Biochemist: The target is a DUF1934 domain-containing protein from Lactobacillaceae.

Target sequence: MSRSQEIQVKLTTKIVQDEQVNNHLIENSGTMQINDDRIVIEFWDSNSEGDFLIRFDLLNEGGVLLNRSSKDRQNMSDFYFQEGQEKEVLYKTVYGTTNMVAETQDIKFEIDSNFESGQVEINYRLFNQQELLGEYNLRLIFSV

Starting minibinder: DDFTVEVPFRGETVRVRLSESDFDDNVVVVLPIMVELPKTKKRKPAFLVAVKDPDTGEWTYSLHEPPPGFFI

Folding the sequences together gives this model.
Amino acid sequence: MSRSQEIQVKLTTKIVQDEQVNNHLIENSGTMQINDDRIVIEFWDSNSEGDFLIRFDLLNEGGVLLNRSSKDRQNMSDFYFQEGQEKEVLYKTVYGTTNMVAETQDIKFEIDSNFESGQVEINYRLFNQQELLGEYNLRLIFSV
Amino acid sequence: DDFTVEVPFRGETVRVRLSESDFDDNVVVVLPIMVELPKTKKRKPAFLVAVKDPDTGEWTYSLHEPPPGFFI
């Protein structure tokens, strides 16, 4: 495991559902680990509903893994984003586990060659059995 | 083999169309869905939870808000 370093993180999420737009913002400190095949970024989202650990794995081949899990592990989701691909999403809730499909429309990476700062933008749609649940824009910005 | 249930959600009674295939031998089913609110005709995301009573075999249905700021 390579060295971990402290970073500042900003994650914006724009969600469009039935022509209604919702925006979310997280700003926090976090950690970045650079490995042979990926960059791992972790940070906490603390809100009125509790604490969630957010983990991004930025893969060398251009895919992104996104995990969000509550402290008590009762709520968790796992996304695998690959441009132009549809992938199953496992979603764990206090009521049980369910599956969705994420269609990744595009992924844009802008990461410094020295890994001191960067950003990742992901556009995707989320479906349950062909029914569109929403359209999403994620923008993760990080800096040492 | 589609059927409809009426479920309270956001102070209204909403109609949810379900298929028997949604229940493949499970006693608890969670489905992410879009539901239409009758008063405004707007569709909102929700989790449908269906629970089968082990003694009577009868299903009960409820709708729950997705977590704020989460990806559904």
């Amino acid at each position: 495991m390579s060295r971990s370093q402290e970073i500042q993180v900003k994650l914006t999420t724009k969600i469009v559902q039935d022509e209604q737009v919702n925006n979310h913002l997280i700003e926090n400190s976090g950690t970045m680990q650079i490995n042979d095949d990926r960059i791992v970024i972790e940070f906490w989202d603390s809100n009125s509903e509790g604490d969630f650990l957010i983990r991004f794995d930025l893969l060398n081949e251009g895919g992104v893994l996104l995990n969000r899990s509550s402290k008590d592990r009762q709520n968790m989701s796992d996304f695998y984003f690959q441009e132009g691909q549809e992938k199953e999403v496992l979603y764990k809730t206090v009521y049980g586990t369910t599956n969705m499909v994420a269609e990744t429309q595009d992924i844009k990476f802008e990461i410094d060659s020295n890994f001191e700062s960067g950003q990742v933008e992901i556009n995707y749609r989320l479906f349950n059995q062909q029914e569109l649940l929403g359209e999403y824009n994620l923008r993760l910005i990080f800096s040492v | 083999d589609d059927f409809t249930v009426e479920v309270p959600f956001r102070g209204e009674t909403v109609r949810v169309r379900l298929s028997e295939s949604d229940f493949d031998d499970n006693v608890v089913v969670v489905l992410p869905i879009m539901v239409e609110l009758p008063k405004t005709k707007k569709r909102k995301p929700a989790f449908l939870v269906a629970v089968k009573d082990p003694d009577t075999g009868e299903w009960t249905y409820s709708l729950h808000e997705p977590p704020p700021g989460f990806f559904i």

Structural biologist: Every structure and binding effect here is a computed estimate, presumably reasonable but not measured.

Biochemist: True or false: the D22S mutant and the starting design bind about equally.

Structural biologist: True, as predicted. The binder's loop residue Asp22 hydrogen-bonds to target Gln129, while serine makes no lasting contact. That bond seems dispensable, and the start remains the running best.

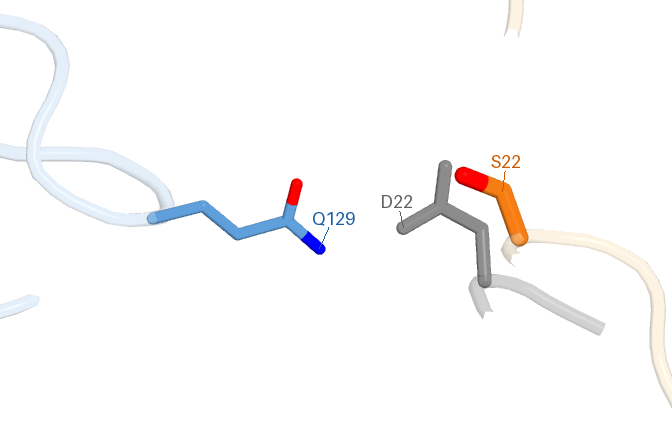
D22S beside target Gln129, with the old side chain gray, the new one orange and target residues blue. Only one of the repeated predictions is pictured each time, with dashes for its possible hydrogen bonds; the discussion ignores those that don't recur across predictions.

Biochemist: Is G69Y likely to make the binder stickier?

Structural biologist: No, predicted binding is unchanged. In the binder's tail loop, Gly69's backbone hydrogen-bonds to target Arg68. Tyrosine instead rests against target His24 and Arg68, while binder Phe70 and Ile72 lose contacts, perhaps cancelling any gain.

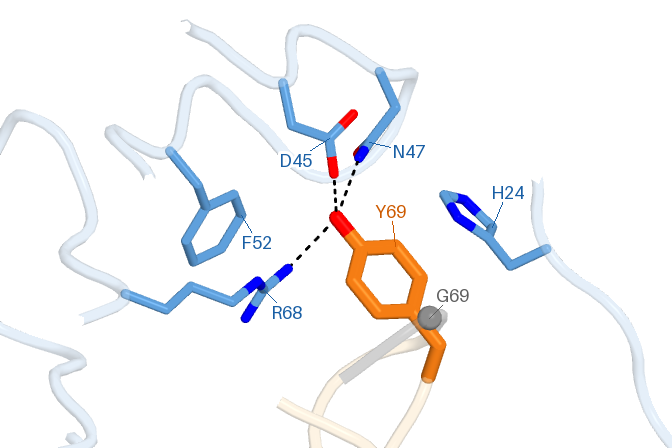
G69Y with target His24, Phe52 and Arg68.

Biochemist: Is R43H worth synthesizing for tighter binding?

Structural biologist: Probably not; predicted binding holds steady. Arg43, on the binder's fourth strand, lies against target Asp18. Histidine adds backbone and side-chain hydrogen bonds there, to no evident benefit.

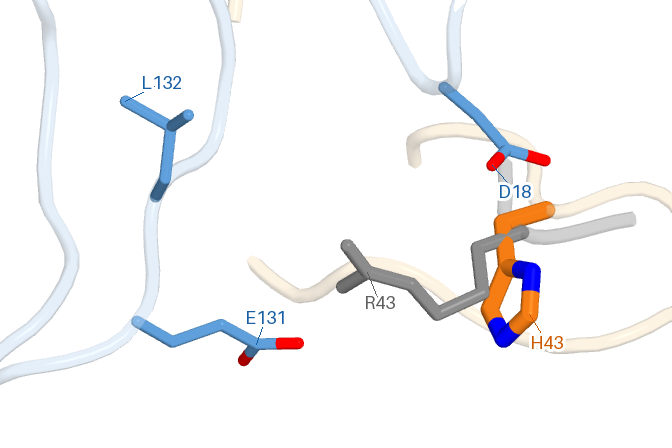
R43H with target Asp18, Glu131 and Leu132.

Biochemist: Does R43F undermine the running best?

Structural biologist: No, it keeps pace in the predictions. Phenylalanine still touches target Asp18, its backbone bonds to target Gln20, and binder Lys42 also meets Gln20. A positive charge appears optional here.

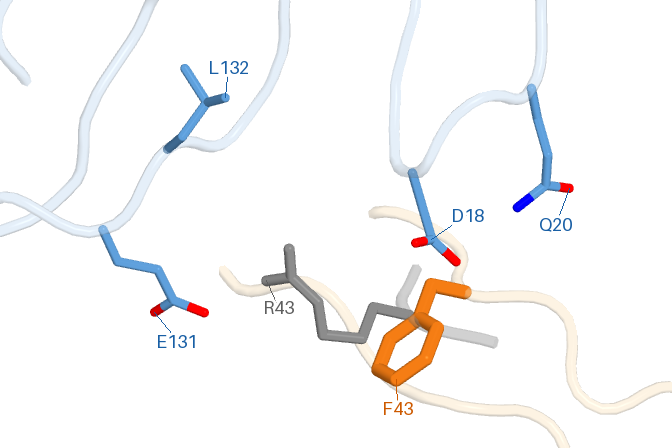
R43F with target Asp18, Gln20 and Glu131.

Biochemist: If the binder carried F71Y, would binding strengthen?

Structural biologist: No, it is expected to stay about the same. The tail's ring shifts from target Thr13 to Ile15 and His24, and binder Phe70 gains a backbone bond to target Tyr91. Neither aromatic seems preferred, so I keep the starting design.

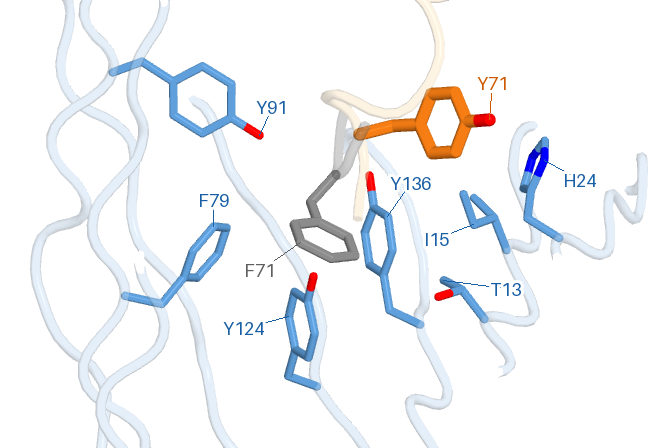
F71Y with target Thr13, Ile15 and His24.

Biochemist: True or false: V30S with P67V leaves binding about equal.

Structural biologist: False; predicted binding is far worse. Val30, on the binder's third strand, nestles against target Tyr95, Gly96 and Thr98, with a backbone bond to Thr98, while loop residue Pro67 has no stable contact. The mutant cannot be placed reliably on the target. Lost hydrophobic contact or altered loop shape could be responsible.

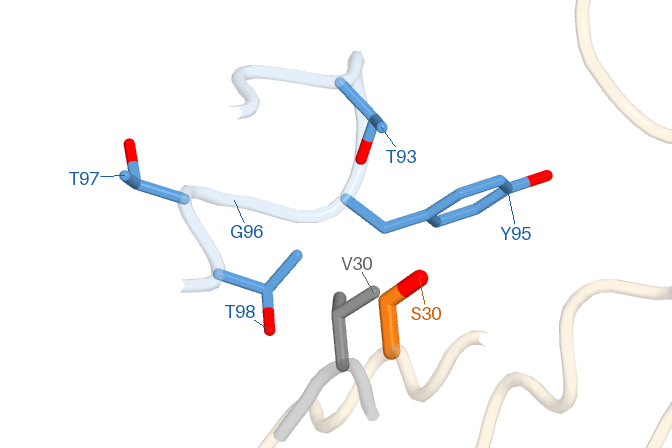
V30S with target Tyr95, Gly96 and Thr98.

Biochemist: Are K42R and F70L together likely to make it stickier?

Structural biologist: Yes, it is predicted to be stickier, and this becomes the running best. On the fourth strand, Lys42 only grazes target Gln20, whereas arginine settles against it. Phe70 touches target Ser77 and Tyr91; leucine also reaches Phe52, Arg68, Asn75 and Met76, and its backbone bonds to Tyr91. A branched side chain may fit this pocket better than a flat ring, though neither replacement is tested alone.

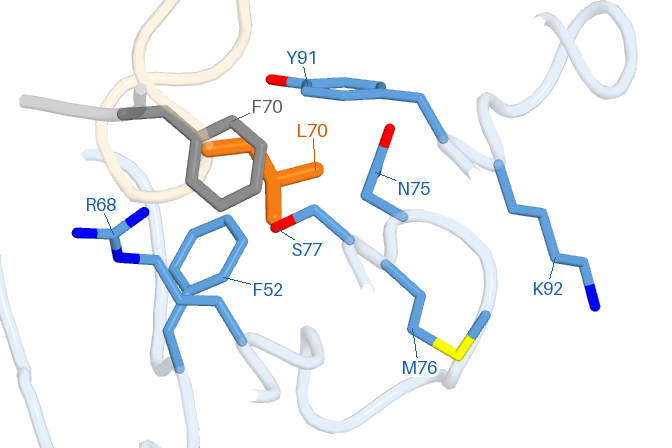
F70L with target Phe52, Arg68, Asn75, Met76, Ser77 and Tyr91.

Biochemist: Is I33V with R43H worth making?

Structural biologist: Probably not; computed binding looks unchanged. Third-strand residue 33 only brushes the target either way. Binder Arg43 now has a salt bridge to target Glu131, which histidine gives up while still bonding to target Asp18. Binder Phe47 gains target Met100, but Leu70 loses its backbone bond.

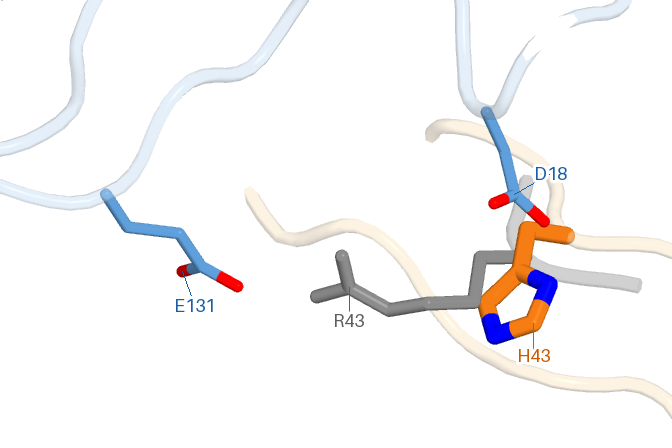
R43H with target Asp18 and Glu131.

Biochemist: Does F71R undermine what the running best does well?

Structural biologist: No, it builds on it in the predictions, and is carried forward. Phe71 lies against target Thr13, Ile15, His24 and Arg68. Arginine keeps the last two, hydrogen-bonds to His24 and Ser48, and forms a salt bridge with Asp45. A flexible chain may suit this largely polar patch, even though binder Pro68, Leu70 and Ile72 each lose an interaction.

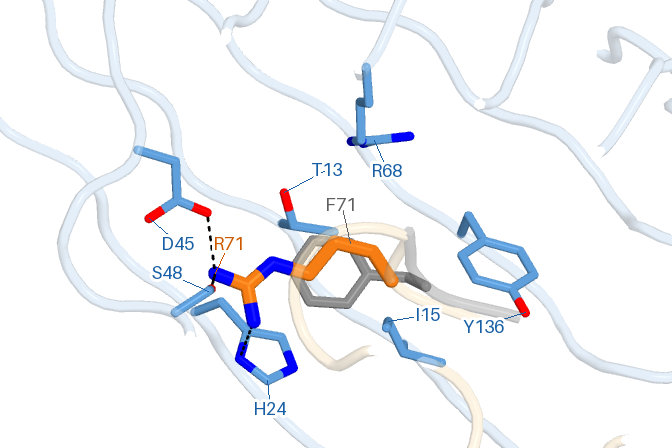
F71R with target His24, Asp45, Ser48 and Arg68.

Biochemist: Would R43H alone strengthen binding now?

Structural biologist: No, I expect about the same. Histidine preserves arginine's contact and backbone bond with target Asp18, so the lost salt bridge to target Glu131 seems to matter little.

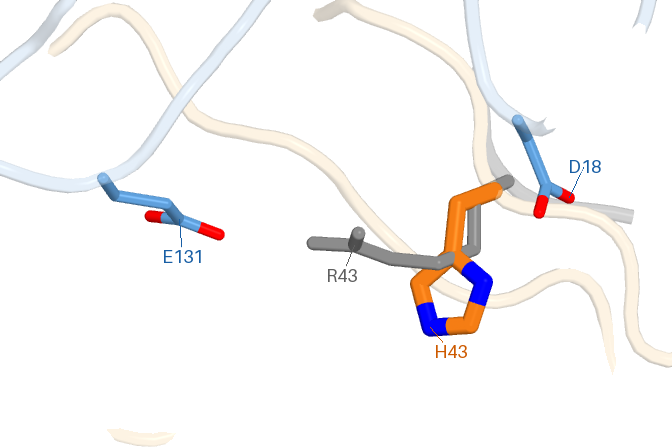
R43H with target Asp18 and Glu131.

Biochemist: True or false: the P45V mutant and the running best bind about equally.

Structural biologist: True, as modelled. On the fourth strand, Pro45 touches target Gln17, whereas valine touches Leu133. Binder Phe47 gains target Met100, and Arg71 loses its bond to target Ser48. It looks like an even trade.

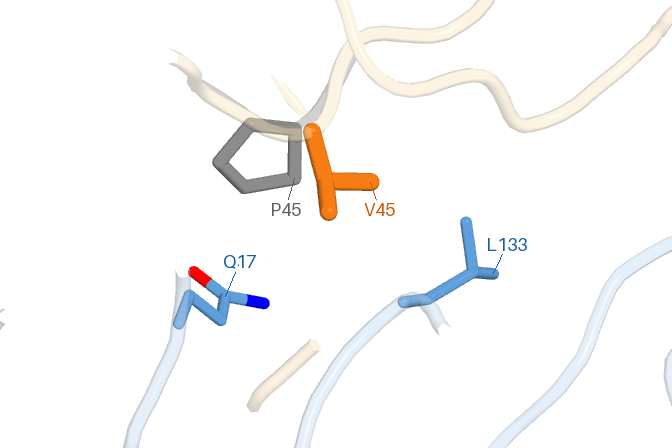
P45V with target Gln17 and Leu133.

Biochemist: Is R43M likely to make it stickier?

Structural biologist: No, it is modelled as less sticky. Methionine still touches target Asp18 but loses the backbone bond and the Glu131 salt bridge. Binder Arg71 also loses its hydrogen bonds, while Met34 and Pro68 gain contacts. Histidine manages without that bridge, so the wider loss of hydrogen bonding may matter more, though the contacts don't settle it.

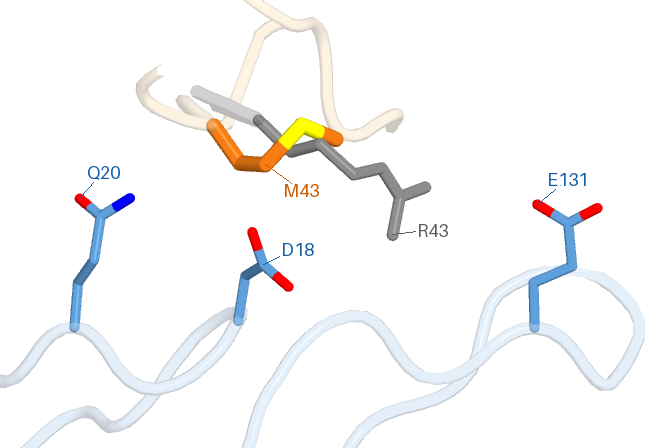
R43M with target Asp18, Gln20 and Glu131.

Biochemist: Is R71M worth synthesizing?

Structural biologist: Probably not; predicted binding is level. Methionine stays against target His24 and Arg68 without arginine's hydrogen bonds or salt bridge. That suggests arginine's earlier advantage owes more to its long, flexible shape than to its charge.

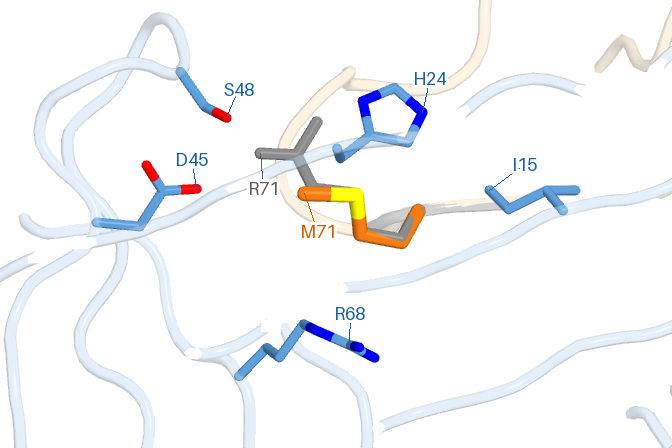
R71M with target His24, Asp45, Ser48 and Arg68.

Biochemist: Does M34L with R71K undermine the running best?

Structural biologist: No, it is predicted to keep pace. On the third strand, leucine meets target Leu133 just as Met34 does. Lysine keeps arginine's interactions except the hydrogen bond to target His24, and binder Arg43 gains a salt bridge to target Asp18. Both replacements conserve the chemistry, and I keep neither.

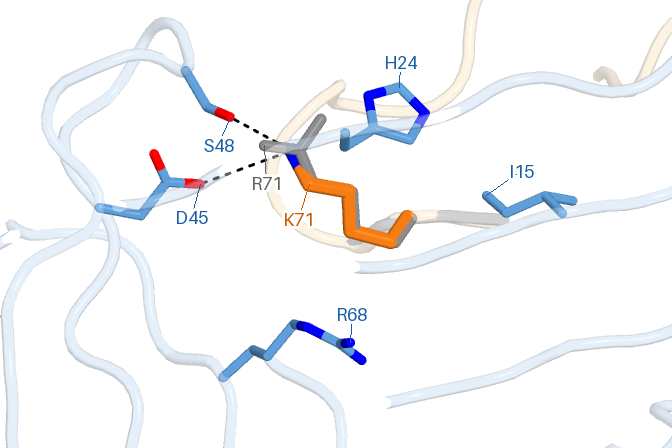
R71K with target His24, Asp45, Ser48 and Arg68.

Biochemist: If the binder carried M34D and R43Y, would binding strengthen?

Structural biologist: No, it is predicted to weaken greatly, and no trustworthy bound arrangement emerges. Aspartate puts a charge where Met34 meets the hydrophobic target Leu133, and tyrosine displaces the arginine that engages target Asp18 and Glu131. Since position 43 tolerates other rings, I suspect the aspartate, but this pair cannot prove it.

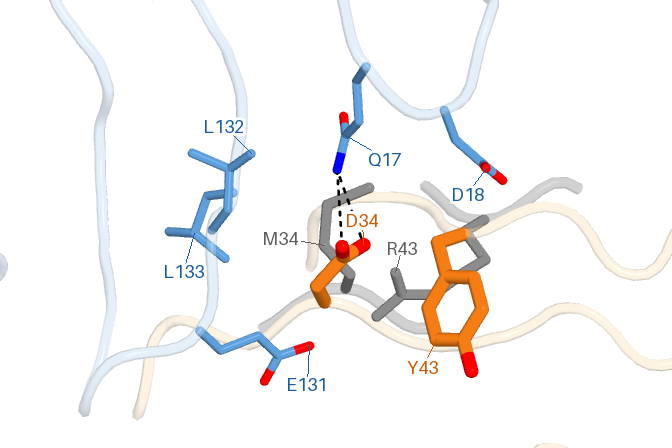
M34D and R43Y with target Asp18, Glu131 and Leu133.

Biochemist: True or false: the F47L mutant and the running best bind about equally.

Structural biologist: False; it is predicted to bind better and becomes the running best. On the fourth strand, Phe47 touches target Thr93, whereas leucine touches Tyr91. Binder Pro67 takes over Thr93, and Leu70 regains its backbone bond to Tyr91. The smaller side chain may let the tail settle, although Arg71 lets go of target Asp45, Ser48 and Arg68.

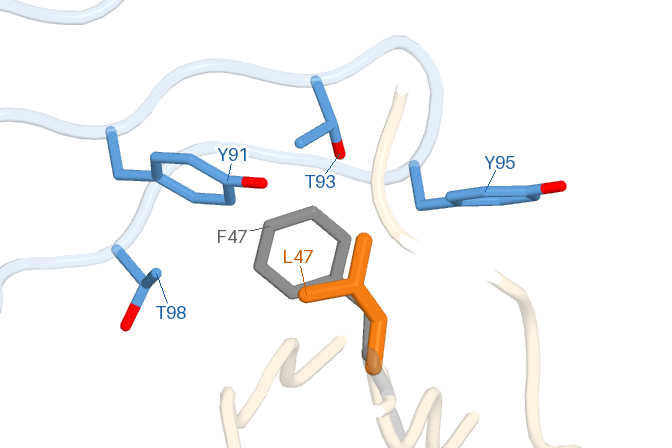
F47L with target Tyr91, Thr93 and Tyr95.

Biochemist: Is P45V likely to make this version stickier?

Structural biologist: No, I expect no change. Valine again trades target Gln17 for Leu133. Binder Arg43 loses its backbone bond and salt bridge, and Lys44 its bond to target Gln20, so these polar links appear negotiable.

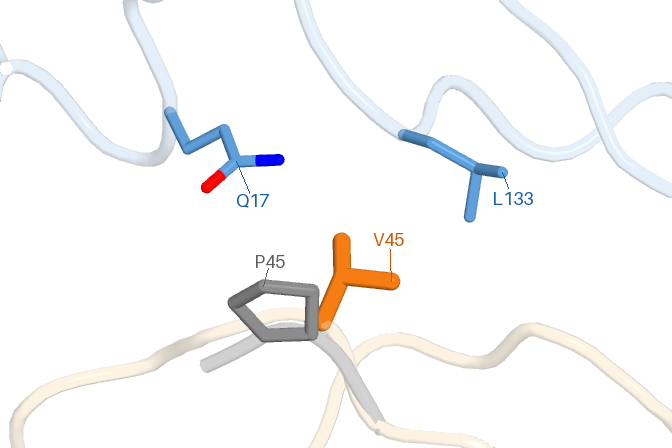
P45V with target Gln17 and Leu133.

Biochemist: Is V30T worth synthesizing?

Structural biologist: No, it is predicted to bind worse. Threonine keeps the backbone bond to target Thr98 and the contact with Gly96, but trades valine's packing against Tyr95 and Thr98 for a hydrogen bond to Tyr95's backbone. Binder His64 loses its own bond to Tyr95, though Pro32 gains target Leu133. The site seems to prefer a methyl to a hydroxyl, consistent with the earlier serine mutant.

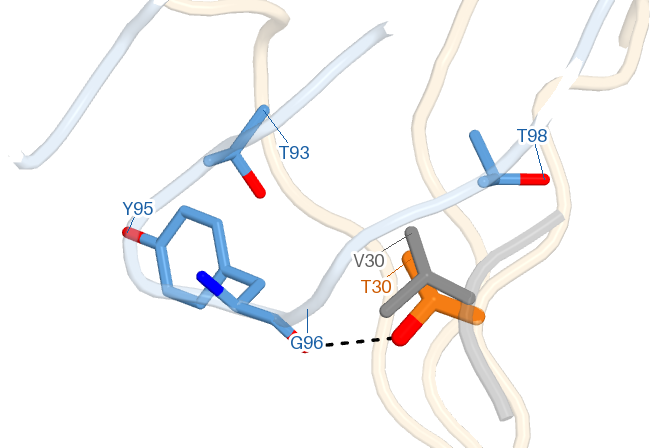
V30T with target Tyr95, Gly96 and Thr98.

Biochemist: Which design is best overall?

Structural biologist: The one carrying K42R, F47L, F70L and F71R. It is predicted to bind far better than the start, with a confidently modelled interface.

Final sequence: DDFTVEVPFRGETVRVRLSESDFDDNVVVVLPIMVELPKTKRRKPALLVAVKDPDTGEWTYSLHEPPPGLRI

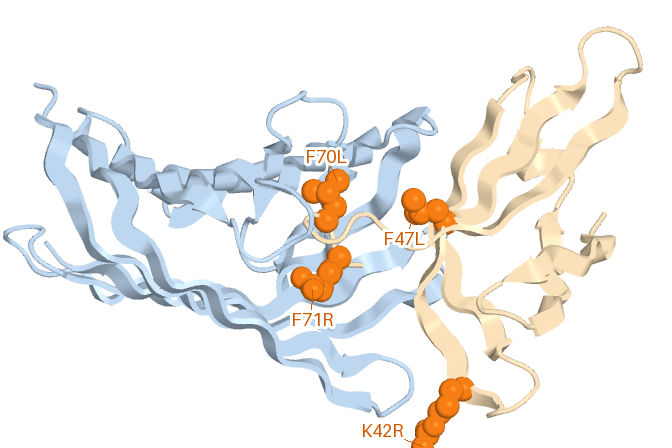
The final complex, with the target pale blue, the binder pale orange and the changed side chains as orange spheres.

Biochemist: What does this target want from a binder?

Structural biologist: The predictions favor a hydrophobic strand secured by backbone bonds: binder Val30 to target Thr98, and Pro32 to target Asn128. Binder Val30, Val49 and His64 gather around target Tyr95, and methionine or leucine at 34 covers target Leu133.

They also favor leucine at binder 47 against target Tyr91, with Leu70 in the pocket between target Phe52, Ser77 and Tyr91, although Leu70 shares its credit with Arg42 beside target Gln20. At binder 71, a long, flexible side chain suits target His24, and charge seems optional. Binder 43, next to target Asp18, accepts arginine or histidine, and phenylalanine in the starting design.

They argue against a hydroxyl at binder 30, methionine at 43 and, less certainly, aspartate at 34. Extra hydrogen bonds or salt bridges alone are no assurance of better predicted binding.